Side-chain swaps in an antibody Fv directed at a DUF2508 protein

The starting design was an antibody Fv, a pair of heavy and light variable domains, that had no reliably predicted position on its target, a DUF2508 domain-containing protein from Eubacteriaceae. All structures and all verdicts on binding came from computation, not measurement.

Target: MKMTEYIQESNGIENRKKQWKEVLKTISKKTAEQLERERIRQEEKDFVQLINQAKEDWKNAQIYFEEVTDPDLIELAIYQMEAAKVFYMYLLKEAKRKGISA

Starting design: VH: EVQLVESGGGLVQPGGSLRLSCAASGFTLVFNYTHWVRQAPGKGLEWVASILILLDIIYYADSVKGRFTISADTSKNTAYLQMNSLRAEDTAVYYCARDKQSLYFQYWGQGTLVTVSS VL: DIQMTQSPSSLSASVGDRVTITCRASQSGGYYYAWYQQKPGKAPKLLIYSKSNLESGVPSRFSGSRSGTDFTLTISSLQPEDFATYYCQQISPRKYTFGQGTKVEIK

The predicted pose of the binder on its target:
Amino acid sequence: MKMTEYIQESNGIENRKKQWKEVLKTISKKTAEQLERERIRQEEKDFVQLINQAKEDWKNAQIYFEEVTDPDLIELAIYQMEAAKVFYMYLLKEAKRKGISA
Amino acid sequence: EVQLVESGGGLVQPGGSLRLSCAASGFTLVFNYTHWVRQAPGKGLEWVASILILLDIIYYADSVKGRFTISADTSKNTAYLQMNSLRAEDTAVYYCARDKQSLYFQYWGQGTLVTVSS
Amino acid sequence: DIQMTQSPSSLSASVGDRVTITCRASQSGGYYYAWYQQKPGKAPKLLIYSKSNLESGVPSRFSGSRSGTDFTLTISSLQPEDFATYYCQQISPRKYTFGQGTKVEIK
């Protein structure tokens, strides 16, 4: 093998390595972007689920008050209803600030 | 400022129908009970119906079950009382009120008179 | 069902008098009460909620108390603007029951 041919093959190999580096960099960037979009979608789903749970907790607190018979628990039931309502309203405000539809 | 304004009262014959409206301003109806309370001339207060829109909770007094329907339109921030099969004993001033802590009637409208008479 | 019996049905009093209105529940078990004031031609106004909490803007001469099944509204020194009808309300599940009212008239 002549020195000239060796240098040309060496340059050809380096150019292919450079092309592969760019291909791998592009694939890695696209994969990272897909993972980030899926992470954001999952976080929005989790927040919507939190909102729906808070709504159910408020409804269940109302039902608990309707069923409570112990005078010592009536005041607790009333505070639980108000706390659940305030928490649900807070989560709706946070959803709006974040641009999440719920 | 929280305000409630009733409308739709008037004279109606027995067996007739009437729809009352309660327009709210200064707050949204969605998060609070809206109550209807009536008062016959010279008589005391009588609770009629309640709605909490967000949780789909509706209650009726036994005296009106099956004849009256409470509802709301959140886009108009207005609650309604549809009164069917009206009787003379339904003659009253009808108030709407907003709850305090799901229990107490904190804010009241001015009332609208319903007269059921031949 | 819990019934609320309010007494007296009416009373006459002078400015400066101490006035007491009582509601009696037919059964033990109701713990929370409200008191409302209504002037002729006007909607009711919430005075006292829960046990003895005054609603915002209600003068401190109004107070509420409980003894057993008896619930009391007291006006410590009656003022001209206090001549009205007063209603108690007991809190029951899915039912809002008012007393029949007490009319406070000027003597």

Binder residues are labelled heavy or light and numbered sequentially along each chain; unlabelled residues belong to the target.

1. The first candidate swapped Q to N at heavy position 101 and P to H at light position 93. Neither original residue had a known partner. The variant looked like a worse binder than the starting design in the prediction and was dropped. Its placement remained uncertain, so no contacts could explain the result.

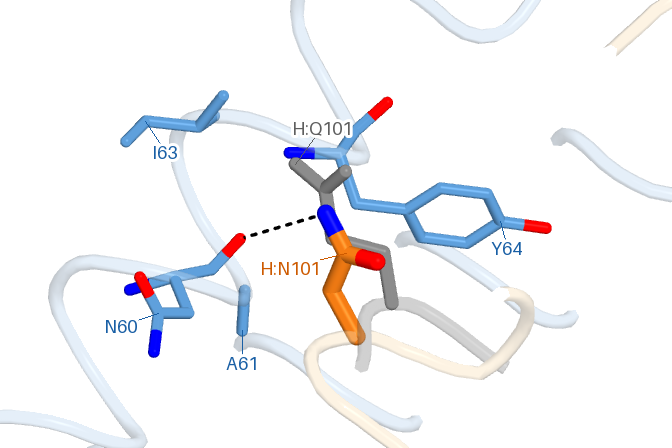
Heavy Q101N near N60, A61, I63 and Y64, with the old binder overlaid on the new pose, the old side chain gray, the new one orange and target residues blue. Each close-up shows one of several predicted models, with close polar atoms joined by dashes; only those that persist from model to model count as bonds in the text.

2. Y to F at heavy position 33 removed a hydroxyl from a CDR-H1 residue with no established contacts. The swap seemed to leave predicted affinity lower, and Y stayed. Again there was no dependable pose to interpret.

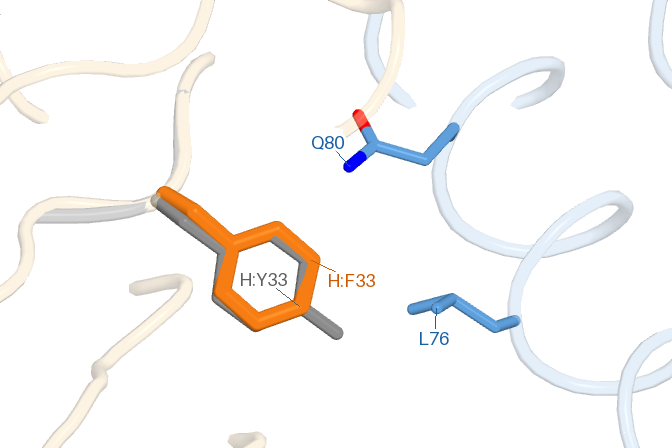
Heavy Y33F near L76 and Q80, with the old binder overlaid on the new pose.

3. P to K at light position 93 replaced a CDR-L3 proline whose surroundings were still undefined. With this swap, modelled binding appeared greatly enhanced, and the candidate became the best design so far. The Fv now sat convincingly on the target's helices, although light K93 only grazed E66. Positive charge near that glutamate may have helped, perhaps along with a freer loop, but so faint a contact hardly explained the gain.

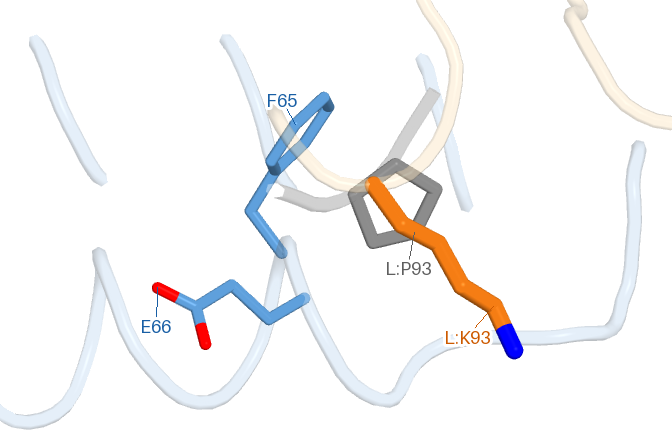
Light P93K with F65 and E66.

4. This candidate combined N to Y at heavy position 32, which brushed K85, with I to M at heavy position 57, which rested against Q62. It looked like a better binder in the model, and both swaps were carried forward. The new residues kept the same contacts, while light R94 gained a salt bridge to E66. The benefit may have been indirect and could not be assigned to either swap.

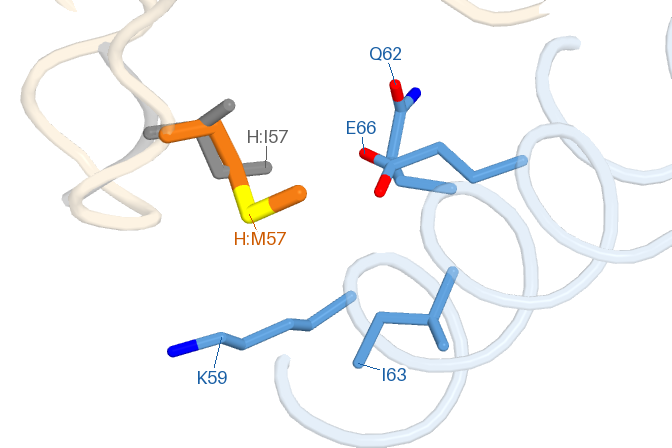
Heavy I57M with K59, Q62, I63 and E66.

5. Y to S at heavy position 59 was paired with L to M at heavy position 103. The tyrosine lay against E66 and hydrogen-bonded to it; the leucine packed against F65 and I78. Predicted affinity came out much lower, and neither swap was kept. Heavy M103 retained both partners, but heavy S59 made no lasting contact, and light R94 lost Q62 and F65. Serine's short reach was the likelier cause, though it was not tested alone.

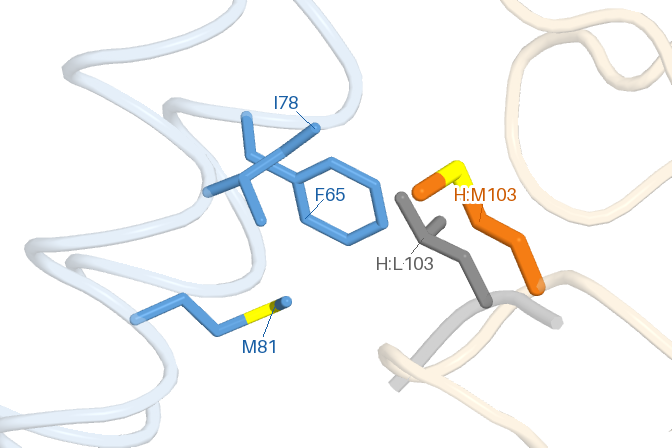
Heavy L103M with F65, I78 and M81.

6. S to R at heavy position 102 enlarged a CDR-H3 residue that hydrogen-bonded to Q62 and sat against M81. In its presence, computed binding appeared greatly diminished, so serine stayed. The Fv no longer had a reliable placement, suggesting that a long, charged side chain fitted poorly here.

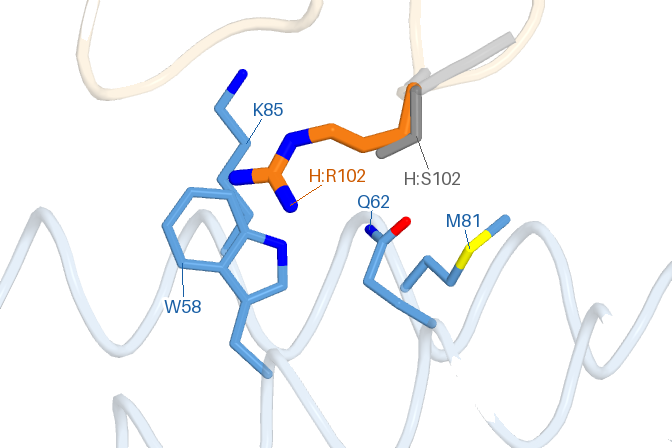
Heavy S102R with W58, Q62, M81 and K85, the variant overlaid on the earlier design's pose.

7. Y to L at heavy position 32 came with Y to K at light position 32. The heavy tyrosine brushed K85; the light one covered I74, E75 and I78 and hydrogen-bonded to E75. The variant was predicted to be a far worse binder and was discarded. Heavy L32 still brushed K85, while light K32 lay against F65 and I74 and hydrogen-bonded to the backbone of F65, E66 and V68. Heavy F31 lost its backbone hydrogen bond to K85, and heavy Y33 shifted from Q62 to E66. A charge on this greasy patch may have been costly, but the leucine was also suspect.

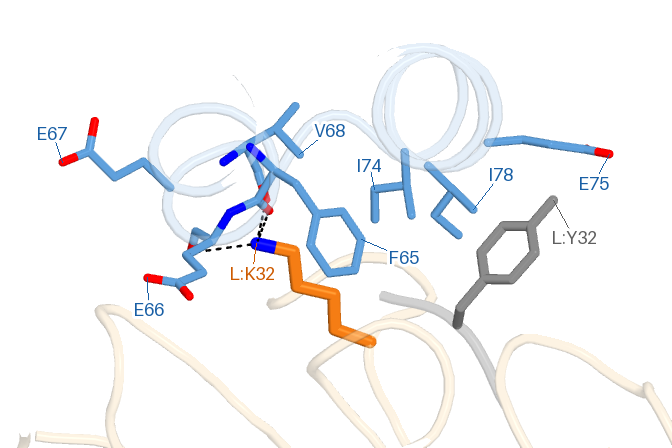
Light Y32K with F65, E66, V68, I74, E75 and I78.

8. Y to L at heavy position 32, beside K85, was next paired with L to F at heavy position 52, which packed against W58. The pair seemed to leave modelled affinity much lower and was set aside. No trustworthy pose remained. The larger ring may have crowded W58, although its effect could not be separated from that of heavy L32.

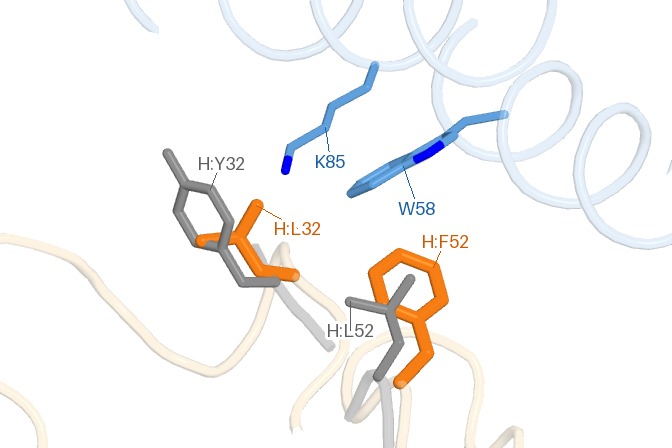
Heavy L52F and Y32L with W58 and K85, the variant overlaid on the earlier design's pose.

9. This candidate swapped Y to W at heavy position 32 and Q to S at heavy position 101. The tyrosine grazed K85, and the glutamine grazed I78, M81 and E82. Predicted binding appeared sharply diminished, and both originals stayed. Heavy W32 still just reached K85, but heavy S101 only brushed E82. The Fv shifted, and light R94 lost its salt bridge to E66. Either added bulk or lost reach could have unsettled the fit.

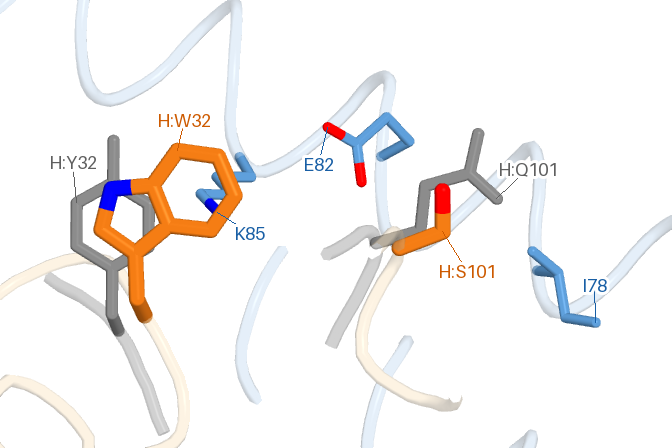
Heavy Q101S and Y32W with I78, E82 and K85.

10. L to A at heavy position 54 accompanied Y to V at light position 32. The leucine touched K55, W58 and Y88; the tyrosine touched I74, E75 and I78, with a hydrogen bond to E75. In the model the variant looked like a better binder, and it became the best design so far. Heavy A54 kept only W58, light V32 settled against F65 and I78, and heavy F31 gained W58. Smaller nonpolar side chains perhaps seated the loops better, outweighing the lost contacts, though neither swap was isolated.

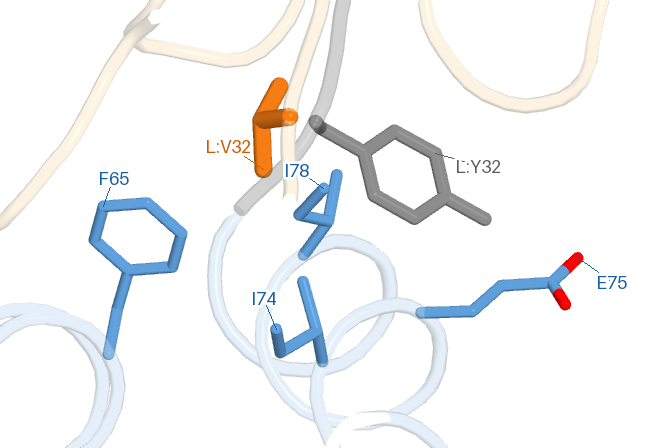
Light Y32V with F65, I74, E75 and I78.

11. R to K at light position 94 altered the residue that hydrogen-bonded to Q62 and formed a salt bridge with E66. The swap seemed to leave predicted affinity about where it was, and arginine was retained. Light K94 lacked the salt bridge but kept the Q62 bond and lay against F65 and E66, while light K93 also packed against E66. Those contacts may have compensated.

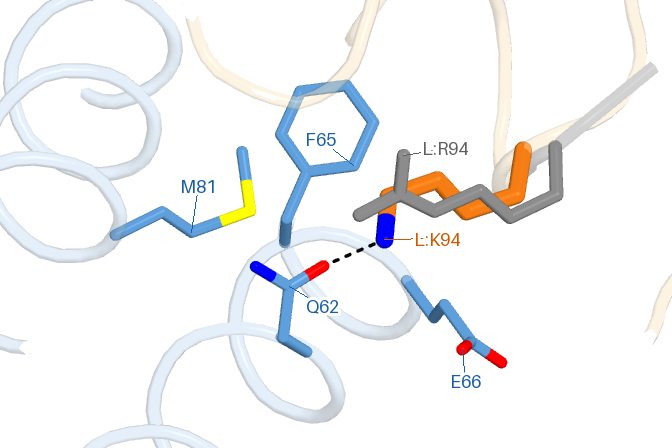
Light R94K with Q62, F65, E66 and M81.

12. S to K at heavy position 102 again replaced the serine contacting Q62 and M81. Computed binding appeared diminished, and the swap was dropped. Lysine kept both partners and added F65 and a salt bridge to E66, but heavy F31 lost W58, heavy L103 lost M81, and light V32 lost F65. As with arginine, length seemed the likely problem: the new charge pair came at the expense of hydrophobic packing.

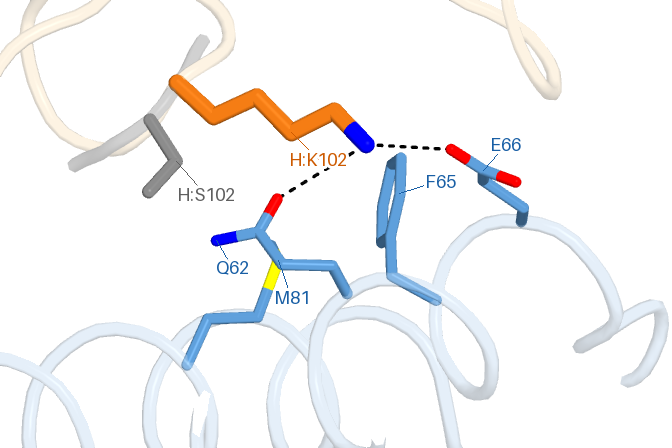
Heavy S102K with Q62, F65, E66 and M81.

13. Y to F at heavy position 32 removed the hydroxyl from a ring that now rested against K85. The variant was predicted to bind neither better nor worse than the best design so far, and tyrosine stayed. Heavy F32 touched K85 more lightly. The hydroxyl apparently contributed little.

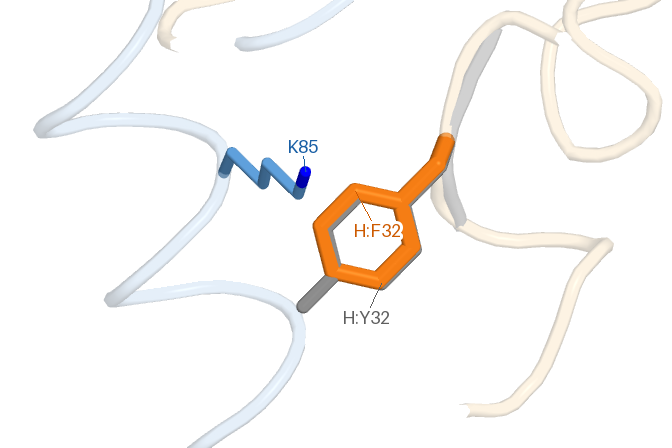
Heavy Y32F with K85.

14. Y to L at heavy position 32, against K85, was combined with Y to T at heavy position 104, which grazed I78. Modelled affinity seemed much lower, and neither swap was adopted. Heavy L32 brushed K85, and heavy T104 had no persistent contact. Heavy F31 and heavy S102 lost their hydrogen bonds to K85 and Q62, and heavy Q101 lost I78. One or both rings may have braced the loops.

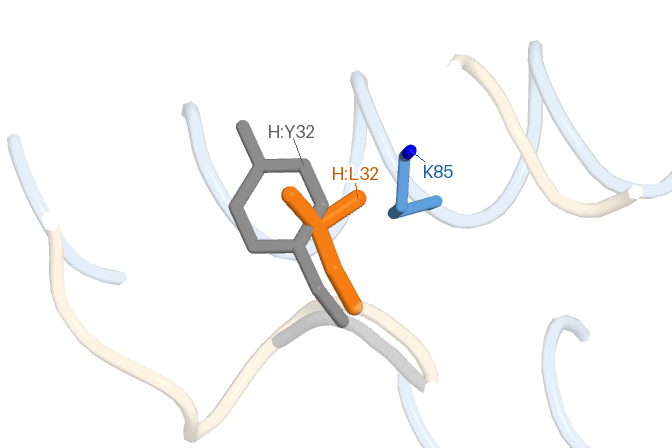
Heavy Y32L with K85.

15. Y to F at light position 31, which packed against P71 and I74, came with R to D at light position 94, the partner of Q62 and E66. With these swaps, predicted binding appeared greatly diminished, and both were rejected. The Fv lost its defined placement. Repulsion between aspartate and E66 was a plausible cause, given that positively charged lysine had been tolerated, though the missing hydroxyl could have contributed.

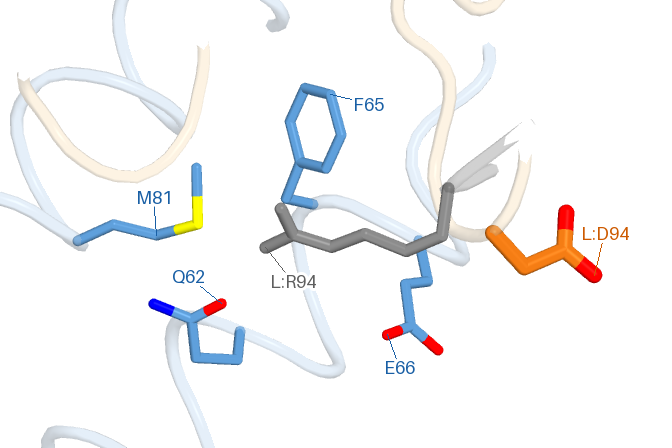
Light R94D with Q62, F65, E66 and M81, the variant overlaid on the earlier design's pose.

The best design overall was candidate 10, predicted to bind far better than the start and with a confidently modelled interface. It carried heavy Y32, A54 and M57 and light V32 and K93.

Final design: VH: EVQLVESGGGLVQPGGSLRLSCAASGFTLVFYYTHWVRQAPGKGLEWVASILIALDMIYYADSVKGRFTISADTSKNTAYLQMNSLRAEDTAVYYCARDKQSLYFQYWGQGTLVTVSS VL: DIQMTQSPSSLSASVGDRVTITCRASQSGGYVYAWYQQKPGKAPKLLIYSKSNLESGVPSRFSGSRSGTDFTLTISSLQPEDFATYYCQQISKRKYTFGQGTKVEIK

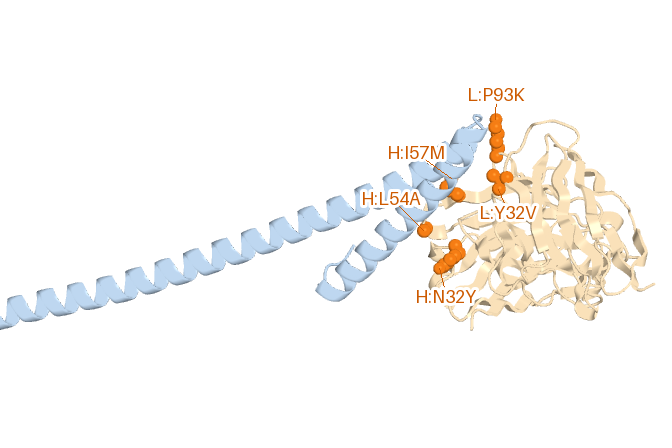
The whole final complex, with the target pale blue, the binder pale orange and side chains that differ from the start as orange spheres.

The predictions favored nonpolar cover for two patches on the target's helices. Heavy F31, L52, A54 and L55 gathered around W58, with heavy F31 also reaching Y88, M89 and L92. Heavy L103 and light V32 shared F65 and I78, while light Y31 covered P71 and I74 nearby. Polar partners completed the interface: heavy Y33, heavy S102 and light R94 for Q62, heavy Y59 and light R94 for E66, and light K51 for E75.

The predictions also favored K at light 93, R or K at light 94, Y or F at heavy 32, small S at heavy 102, and Y at heavy 33. They argued against long, basic side chains at heavy 102. With less certainty, because the swaps came in pairs, they disfavored an acid facing E66, a charge at light 32, extra bulk at heavy 52, L or W at heavy 32, and shortened side chains at heavy 59, 101 or 104.